Designing a minibinder for primosomal replication protein N

Target, primosomal replication protein N from a Moraxellaceae bacterium: MEFNAVRITGLVKELKAPRTSPAGVEHRELILEHRSVQNLDGQLREVRALVTVKVSGSKLAQEVTGLVPGNRITVSGMLAQASHRDTQQLLIHAQAIERFE

Starting binder, 94 residues: SIDDFELDELIQVFKVAAAALGKAIKEREKAKDKDDPAIQAKIHRIMKLALRAYFLAVEKGASPKTVEKFKKKLAELGKHLKPEDFAALTKQAQ

In silico complex, binder last:
């Protein structure tokens, strides 16, 4: 069984306007900024990532409606291609979003 | 650098650095040459990072309980360095 799961914490950098597909499905994108220091094989390294998170479906799209830049969230989901044209550009297809208070 | 990190991120950096420093001190205790410049440089680099995260966390409004806990941890870990080195690293991290 193939596995594809990502969980990452960061700050909302940008929340793009909602869109509706021709099929009536609501979509939203946000940019997540991750910053940490990780212990990689005994060496402390600064890790930074700027990642696009795609949110699909009305339930999850509603859960992100109140987010603003600077809010801290954890996104759970899977890696997916951003588009068929650029197969090396990846995004996170969100399955769950947790907010920090 | 971590200068643009927010408070919650800085708290995590301090915890990671403090744990790594404790480990590096233990590794020095087992080393053939405890005065090895590479071992000393590693310890100094990690201590400086912990100090920098601490000062930035204080600046960004860490709670008094968090500040006290981190200050005690720094003092505890600092006992494993020469006093003049700890003082110099503290000044450099501010």
């Amino acid at each position: 069984m193939e596995f594809n799961a990502v969980r990452i914490t960061g700050l909302v950098k940008e929340l793009k306007a909602p869109r509706t597909s021709p099929a009536g499905v609501e979509h939203r994108e946000l940019i997540l900024e991750h910053r940490s220091v990780q212990n990689l094989d005994g060496q402390l390294r600064e890790v930074r990532a700027l990642v696009t998170v795609k949110v699909s479906g009305s339930k999850l799209a509603q859960e992100v409606t109140g987010l603003v830049p600077g809010n801290r969230i954890t996104v759970s989901g899977m890696l997916a291609q951003a588009s068929h044209r650029d197969t090396q550009q990846l995004l996170i297809h969100a399955q769950a979003i947790e907010r920090f208070e | 650098s971590i200068d643009d990190f927010e408070l919650d991120e800085l708290i995590q950096v301090f915890k990671v650095a403090a744990a790594a420093l404790g480990k590096a001190i233990k590794e020095r205790e087992k080393a053939k040459d405890k005065d090895d410049p590479a071992i000393q440089a590693k310890i100094h680099r990690i201590m400086k990072l912990a100090l920098r995260a601490y000062f930035l966390a204080v600046e960004k409004g860490a709670s008094p309980k968090t500040v006290e806990k981190f200050k005690k941890k720094l003092a505890e870990l600092g006992k494993h360095l020469k006093p003049e080195d700890f003082a110099a690293l503290t000044k450099q991290a501010q």

The site lies mostly on the target's strands, where the charged R35, E46, R48 and R72 accompany the hydrophobic V37 and L44. The binder meets it with an N-terminal loop and its first two helices. All structures and binding outcomes here are computed predictions, with nothing measured experimentally.

Each candidate adds mutations to the working design, the best binder so far, and is compared with it. The starting binder is the first working design.

Q: What is the expected affinity change for I2K?

A: A large decrease. The binder's I2, in the N-terminal loop, only grazes target V37 and E46, yet lysine leaves no reliable binding pose. A charge may be unwelcome near the target's arginines, but such light contacts do not explain the size of the loss.

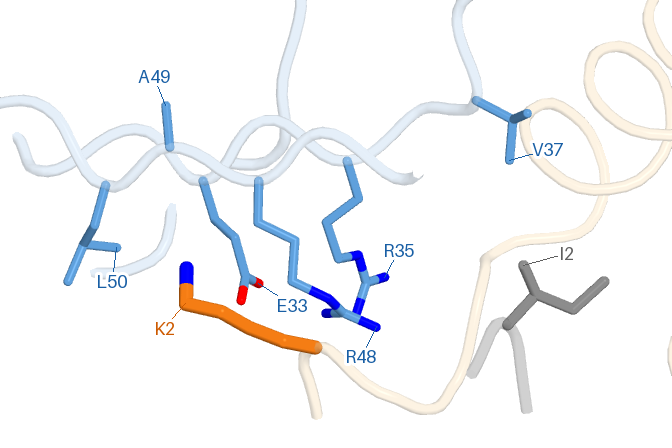
I2K laid onto the working design's pose, with the old side chain gray, the new one orange, and target residues including R35, V37 and R48 blue. Dashes in these pictures mark polar contacts in a single prediction; only those that persist from model to model count as bonds in the text.

Q: Should A17D be considered a gain in predicted binding?

A: No, it loses a great deal. The binder's A17, in helix 1, lies just within reach of target L44, and with aspartate the complex becomes uncertain. Placing a carboxylate beside leucine probably costs it water without offering a polar partner.

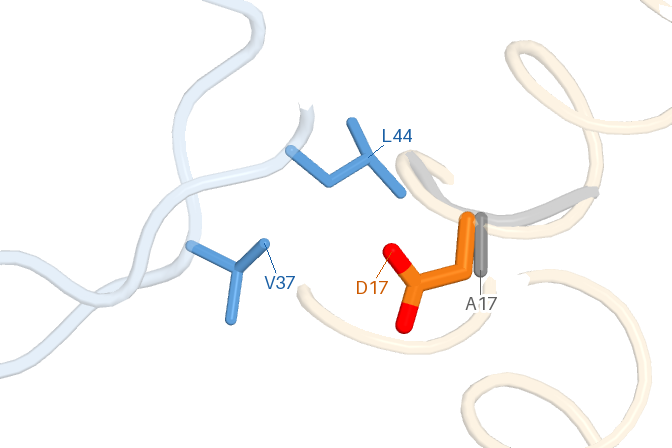
A17D laid onto the working design's pose, with target V37 and L44.

Q: Is predicted binding stronger or weaker with E9L?

A: Much weaker. The binder's E9, in helix 1, rests against target R35 and forms a salt bridge with it. Leucine offers bulk but cannot pair with the charge, which may be why this candidate has no dependable pose.

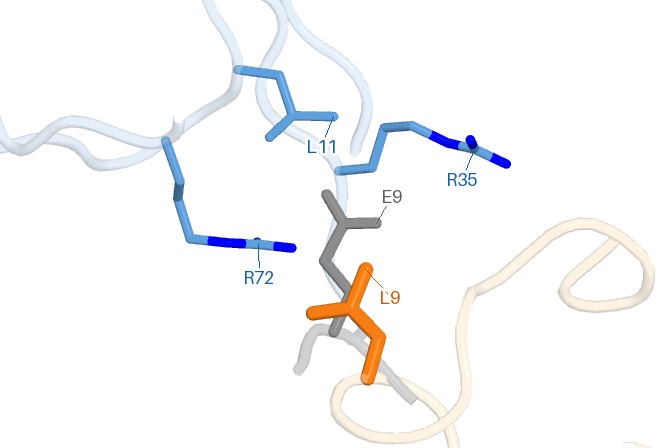
E9L with target L11, R35 and R72.

Q: Does E9F tend to improve or spoil modelled binding?

A: It spoils it badly, and the binder cannot be placed with confidence. An aromatic ring can stack on arginine, but here that seems no substitute for the salt bridge to target R35.

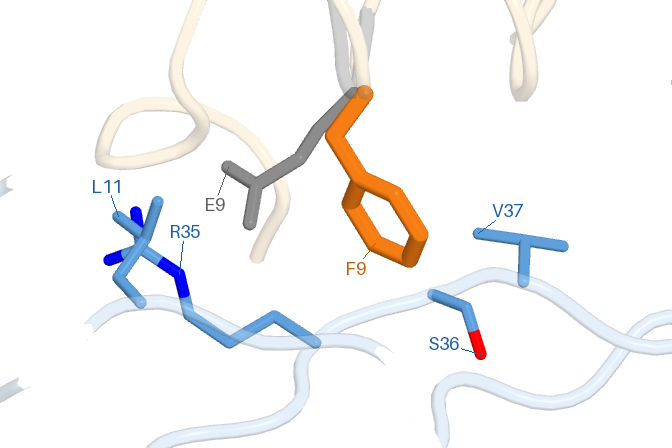
E9F laid onto the working design's pose, with target L11, R35, S36 and V37.

Q: Suppose D4F+L49M is introduced. What happens to predicted binding?

A: It weakens sharply. The binder's loop residue D4 makes salt bridges with target R35 and R48 and a backbone hydrogen bond to R35, while its L49, in helix 2, brushes target V37 and L44. The candidate has no clear pose. Losing the acid is a plausible cause, but neither mutation is tested alone.

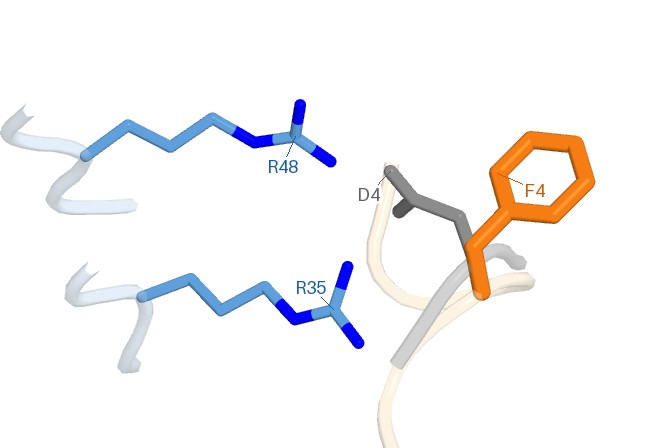
D4F with target R35 and R48.

Q: Is F5L+E9I harmful or helpful to the modelled complex?

A: Very harmful. The binder's loop residue F5 lies against target R35, S36 and E46, and its E9 pairs with that same arginine. With aliphatic side chains at both positions, no convincing pose emerges. This candidate cannot separate the two effects.

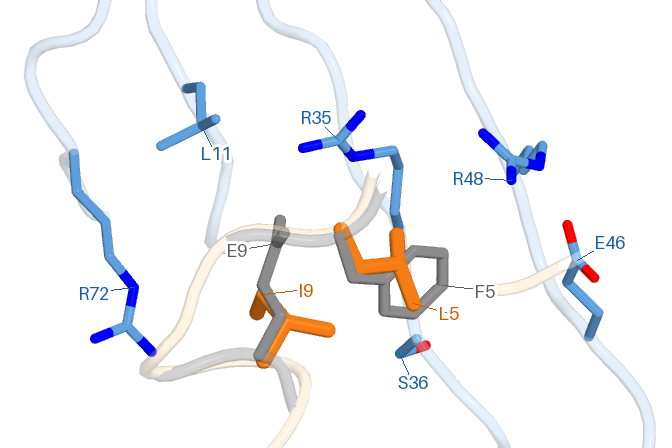
F5L+E9I laid onto the working design's pose, with target residues including R35, S36 and E46.

Q: How is affinity expected to change with E6R+E9Q?

A: It falls steeply. The binder's loop residue E6 has only slight contact with target L11 and R35, whereas its E9 makes a salt bridge. Reversing one charge and removing the other leaves the docking uncertain, perhaps because a more positive binder suits this arginine-rich surface poorly.

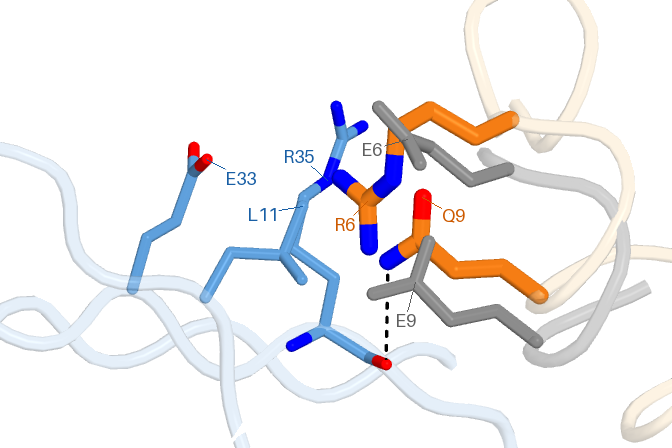
E6R+E9Q with target L11, E33 and R35.

Q: Does S1K+F5Y count as a predicted gain of binding?

A: No, it is a large loss. The binder's S1 makes backbone hydrogen bonds to target E46 and R48, while K1 merely skims E46. Tyrosine at binder position 5 still lies against target R35 and E46 and adds a hydrogen bond to E46, but loses the contact with S36. The new bond evidently does not compensate, though either mutation could be responsible.

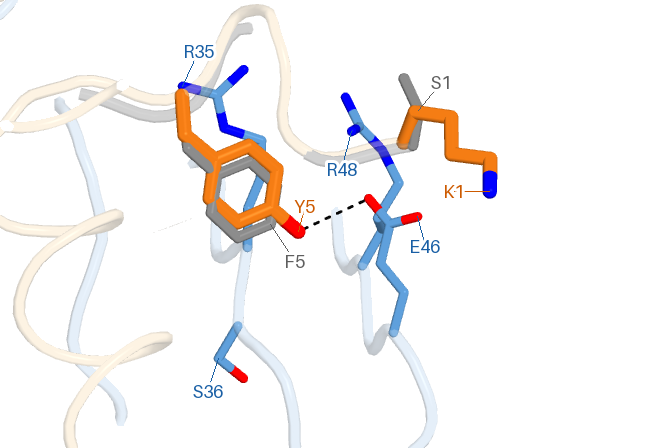
S1K+F5Y with target R35, S36, E46 and R48.

Q: Which word fits the predicted binding of F5L alone, stronger or weaker?

A: Weaker, by a wide margin. Without the ring against target R35, S36 and E46, the binder has no trustworthy pose even though it keeps E9. Hydrophobic character alone appears insufficient here.

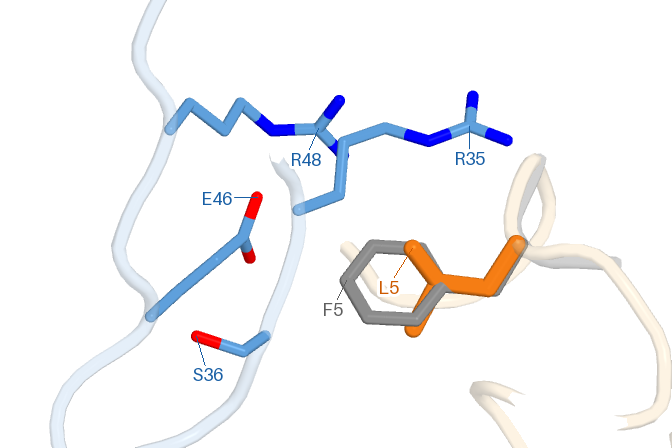
F5L laid onto the working design's pose, with target R35, S36, E46 and R48.

Q: Is E9G predicted to improve binding or spoil it?

A: To spoil it severely. Glycine gives up the salt bridge to target R35 and holds no stable contact. The binder's loop suffers too: S1 loses its backbone hydrogen bond to target R48, and D4 loses both its backbone hydrogen bond to target R35 and its salt bridge with R48. The glutamate may help organize this whole polar network, although glycine could also loosen helix 1.

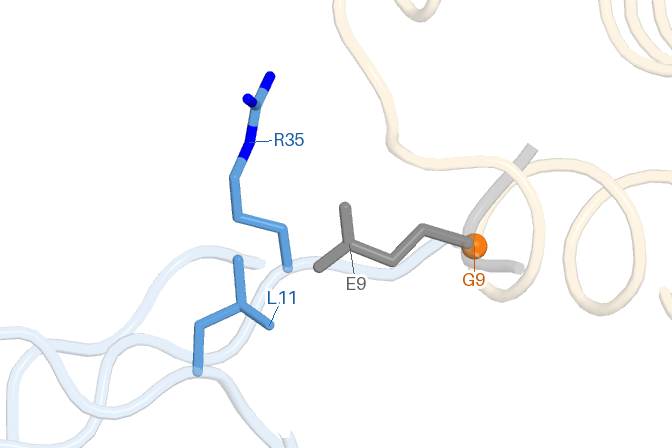
E9G with target L11 and R35.

Q: If the binder carries F5M, what is expected of its binding?

A: It weakens greatly. Methionine keeps contact with target R35 and S36 but not E46, while the binder's V16 comes to rest on target V37. These modest changes do not fully explain the loss. A flexible chain may support the arginine less well than a flat ring.

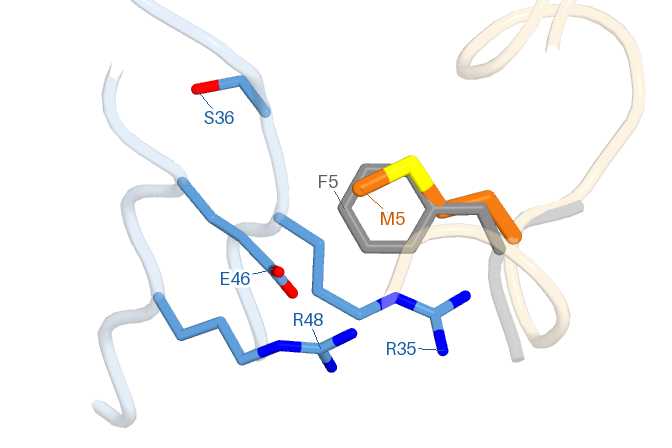
F5M with target R35, S36, E46 and R48.

Q: Does F5E help or harm the predicted complex?

A: It harms it greatly, leaving no reliable pose. An acid might seem suited to target R35, but it removes the ring's packing surface and may be repelled by target E46.

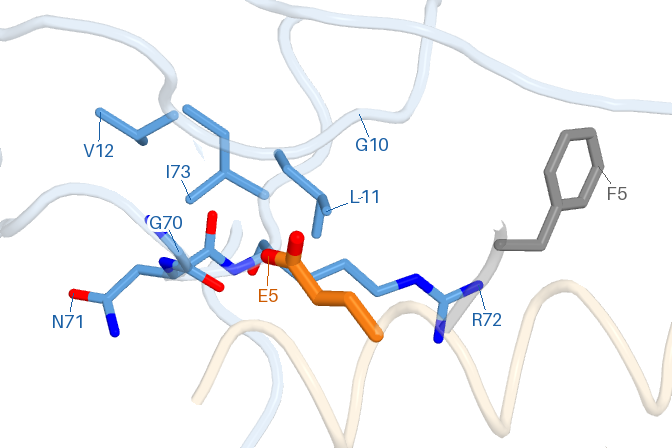
F5E laid onto the working design's pose, with target residues including L11, N71 and R72.

Q: What affinity change is expected for D8F?

A: An increase. The binder's D8, in helix 1, lies against target R72 and forms a salt bridge with it. Phenylalanine gives up that bridge but keeps the packing and also reaches target F100. The binder's E6 and E9 now both form salt bridges with target R72, and E9 packs against it too. The gain plausibly comes from adding aromatic contact while neighbouring acids take over the charge pairing. D8F joins the working design.

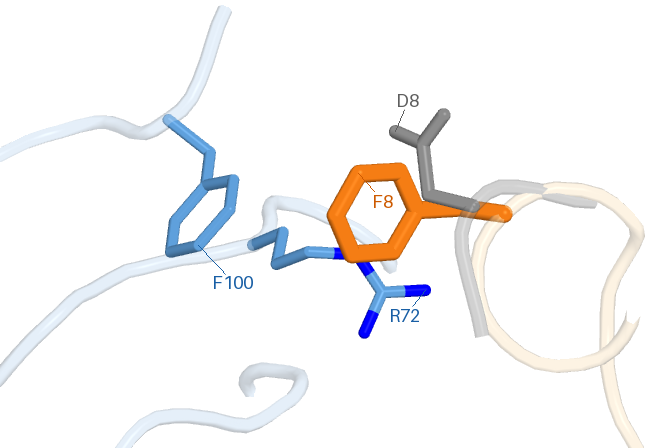
D8F with target R72 and F100.

Q: Should E6T+L49V be considered a predicted gain of binding?

A: Yes, it gains. At binder position 6, a hydrogen bond to target R72 replaces the salt bridge. In helix 2, V49 sits against target L44, as L49 does in the D8F design. The binder's K42 gains contact with target G42, while its A20 stops packing against target L44. Neither mutation can be credited separately, and both join D8F in the working design.

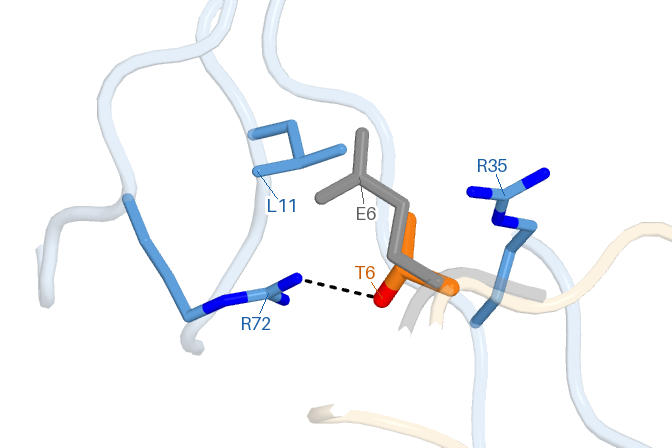
E6T with target L11, R35 and R72.

Q: Is modelled binding stronger or weaker with F5R?

A: Far weaker. The binder's F5 now rests on target R35 and S36, and arginine in its place leaves the pose unresolved. Loss of the ring and repulsion from target R35 are both likely contributors.

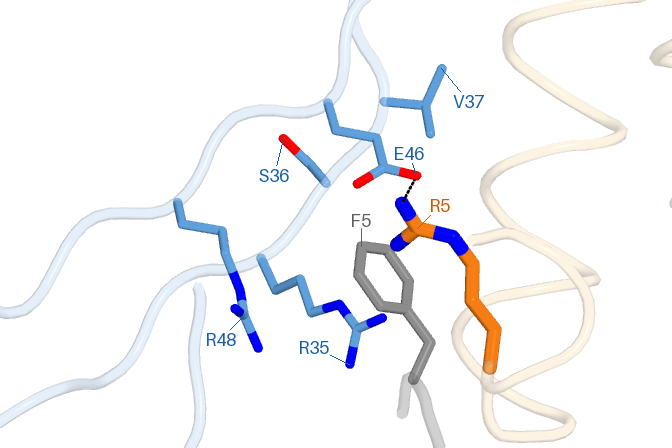
F5R with target residues including R35, S36, E46 and R48.

Q: Does F8Y tend to improve or spoil predicted binding?

A: It seems to do neither. Tyrosine lies against target R72 and F100 just as phenylalanine does, suggesting that the ring matters and the hydroxyl adds little. The working design keeps F8.

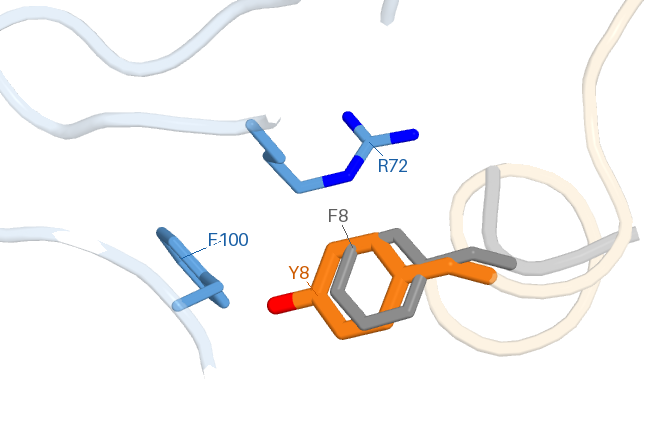
F8Y with target R72 and F100.

Q: Suppose E9F is introduced into the present working design. What happens to predicted binding?

A: It weakens drastically. The binder's E9 now bridges to target R35 and R72, whereas phenylalanine only packs against R35 and S36. As with E9G, the binder also loses the backbone hydrogen bonds from S1 to target R48 and from D4 to target R35, along with D4's salt bridge to R48. This supports the idea that the glutamate steadies the loop's contacts.

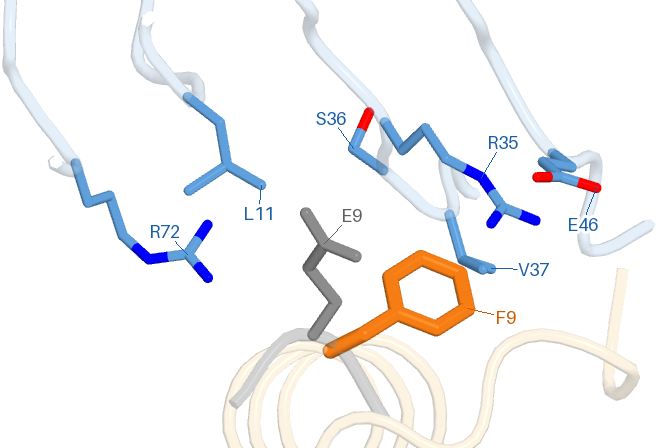
E9F with target residues including R35, S36 and R72.

Q: Is I46S harmful or helpful to the modelled complex?

A: Neither, it is roughly neutral. The binder's I46, in helix 2, leans on target L44, which serine hardly reaches. The binder's A20 regains its contact with that leucine, possibly compensating. The working design keeps I46.

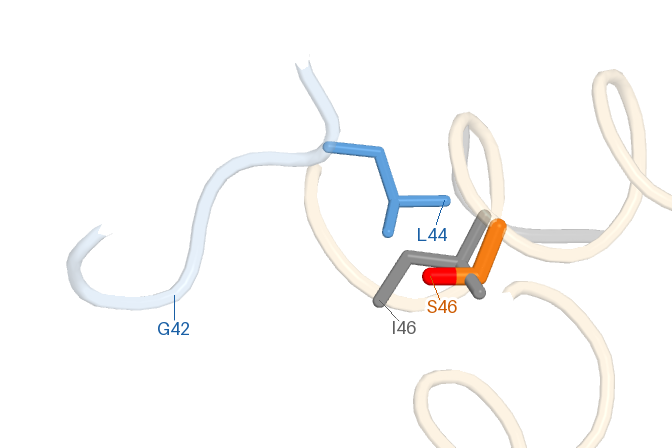
I46S with target G42 and L44.

Q: What is the expected affinity change for F8Y+E9L?

A: A large decrease. In the working design, F8 lies against target R72 and F100, and E9 pairs with target R35 and R72, but the candidate has no credible pose. Since F8Y alone is neutral and E9L damages the starting binder, losing the glutamate is the likely cause.

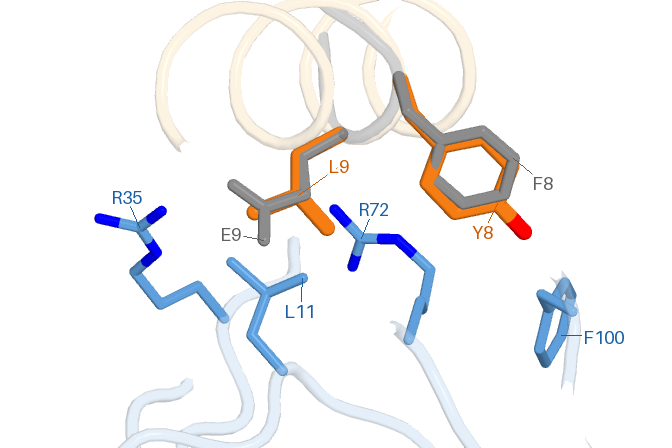
F8Y+E9L laid onto the working design's pose, with target L11, R35, R72 and F100.

The best design overall carries E6T+D8F+L49V. It has a confidently modelled interface and is predicted to bind far better than the starting binder.

Final binder: SIDDFTLFELIQVFKVAAAALGKAIKEREKAKDKDDPAIQAKIHRIMKVALRAYFLAVEKGASPKTVEKFKKKLAELGKHLKPEDFAALTKQAQ

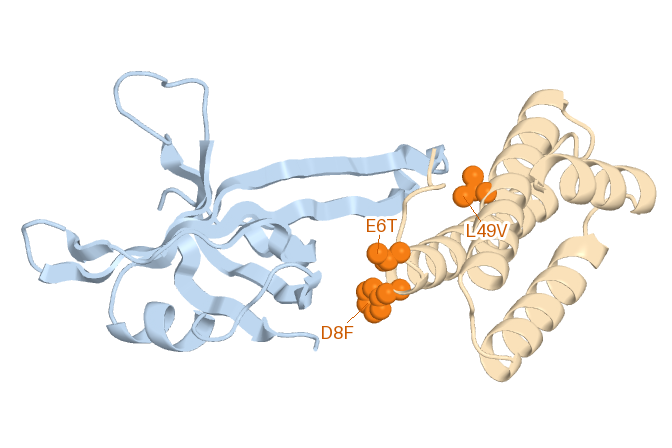
The final complex, with the target pale blue, the binder pale orange and side chains that differ from the start as orange spheres.

The predictions favor a binder that surrounds target R35 with acids and a ring. Binder position 9 calls for glutamate, pairing with target R35 and R72, and position 5 for phenylalanine, lying against target R35 and S36. The binder's S1 and D4 tie the loop to target R35, E46 and R48 and seem worth keeping, though each is changed only alongside another mutation. Position 8 favors phenylalanine or tyrosine against target R72 and F100.

Threonine at binder position 6 and valine at 49 are favored as a pair, meeting target R72 and L44 respectively. The binder's V13 and K42 add contacts with target V37 and G42 but are untested, and position 46 tolerates serine. The predictions argue against removing the acid at position 9, putting an aliphatic or charged side chain at position 5, and introducing lysine at position 2 or aspartate at position 17.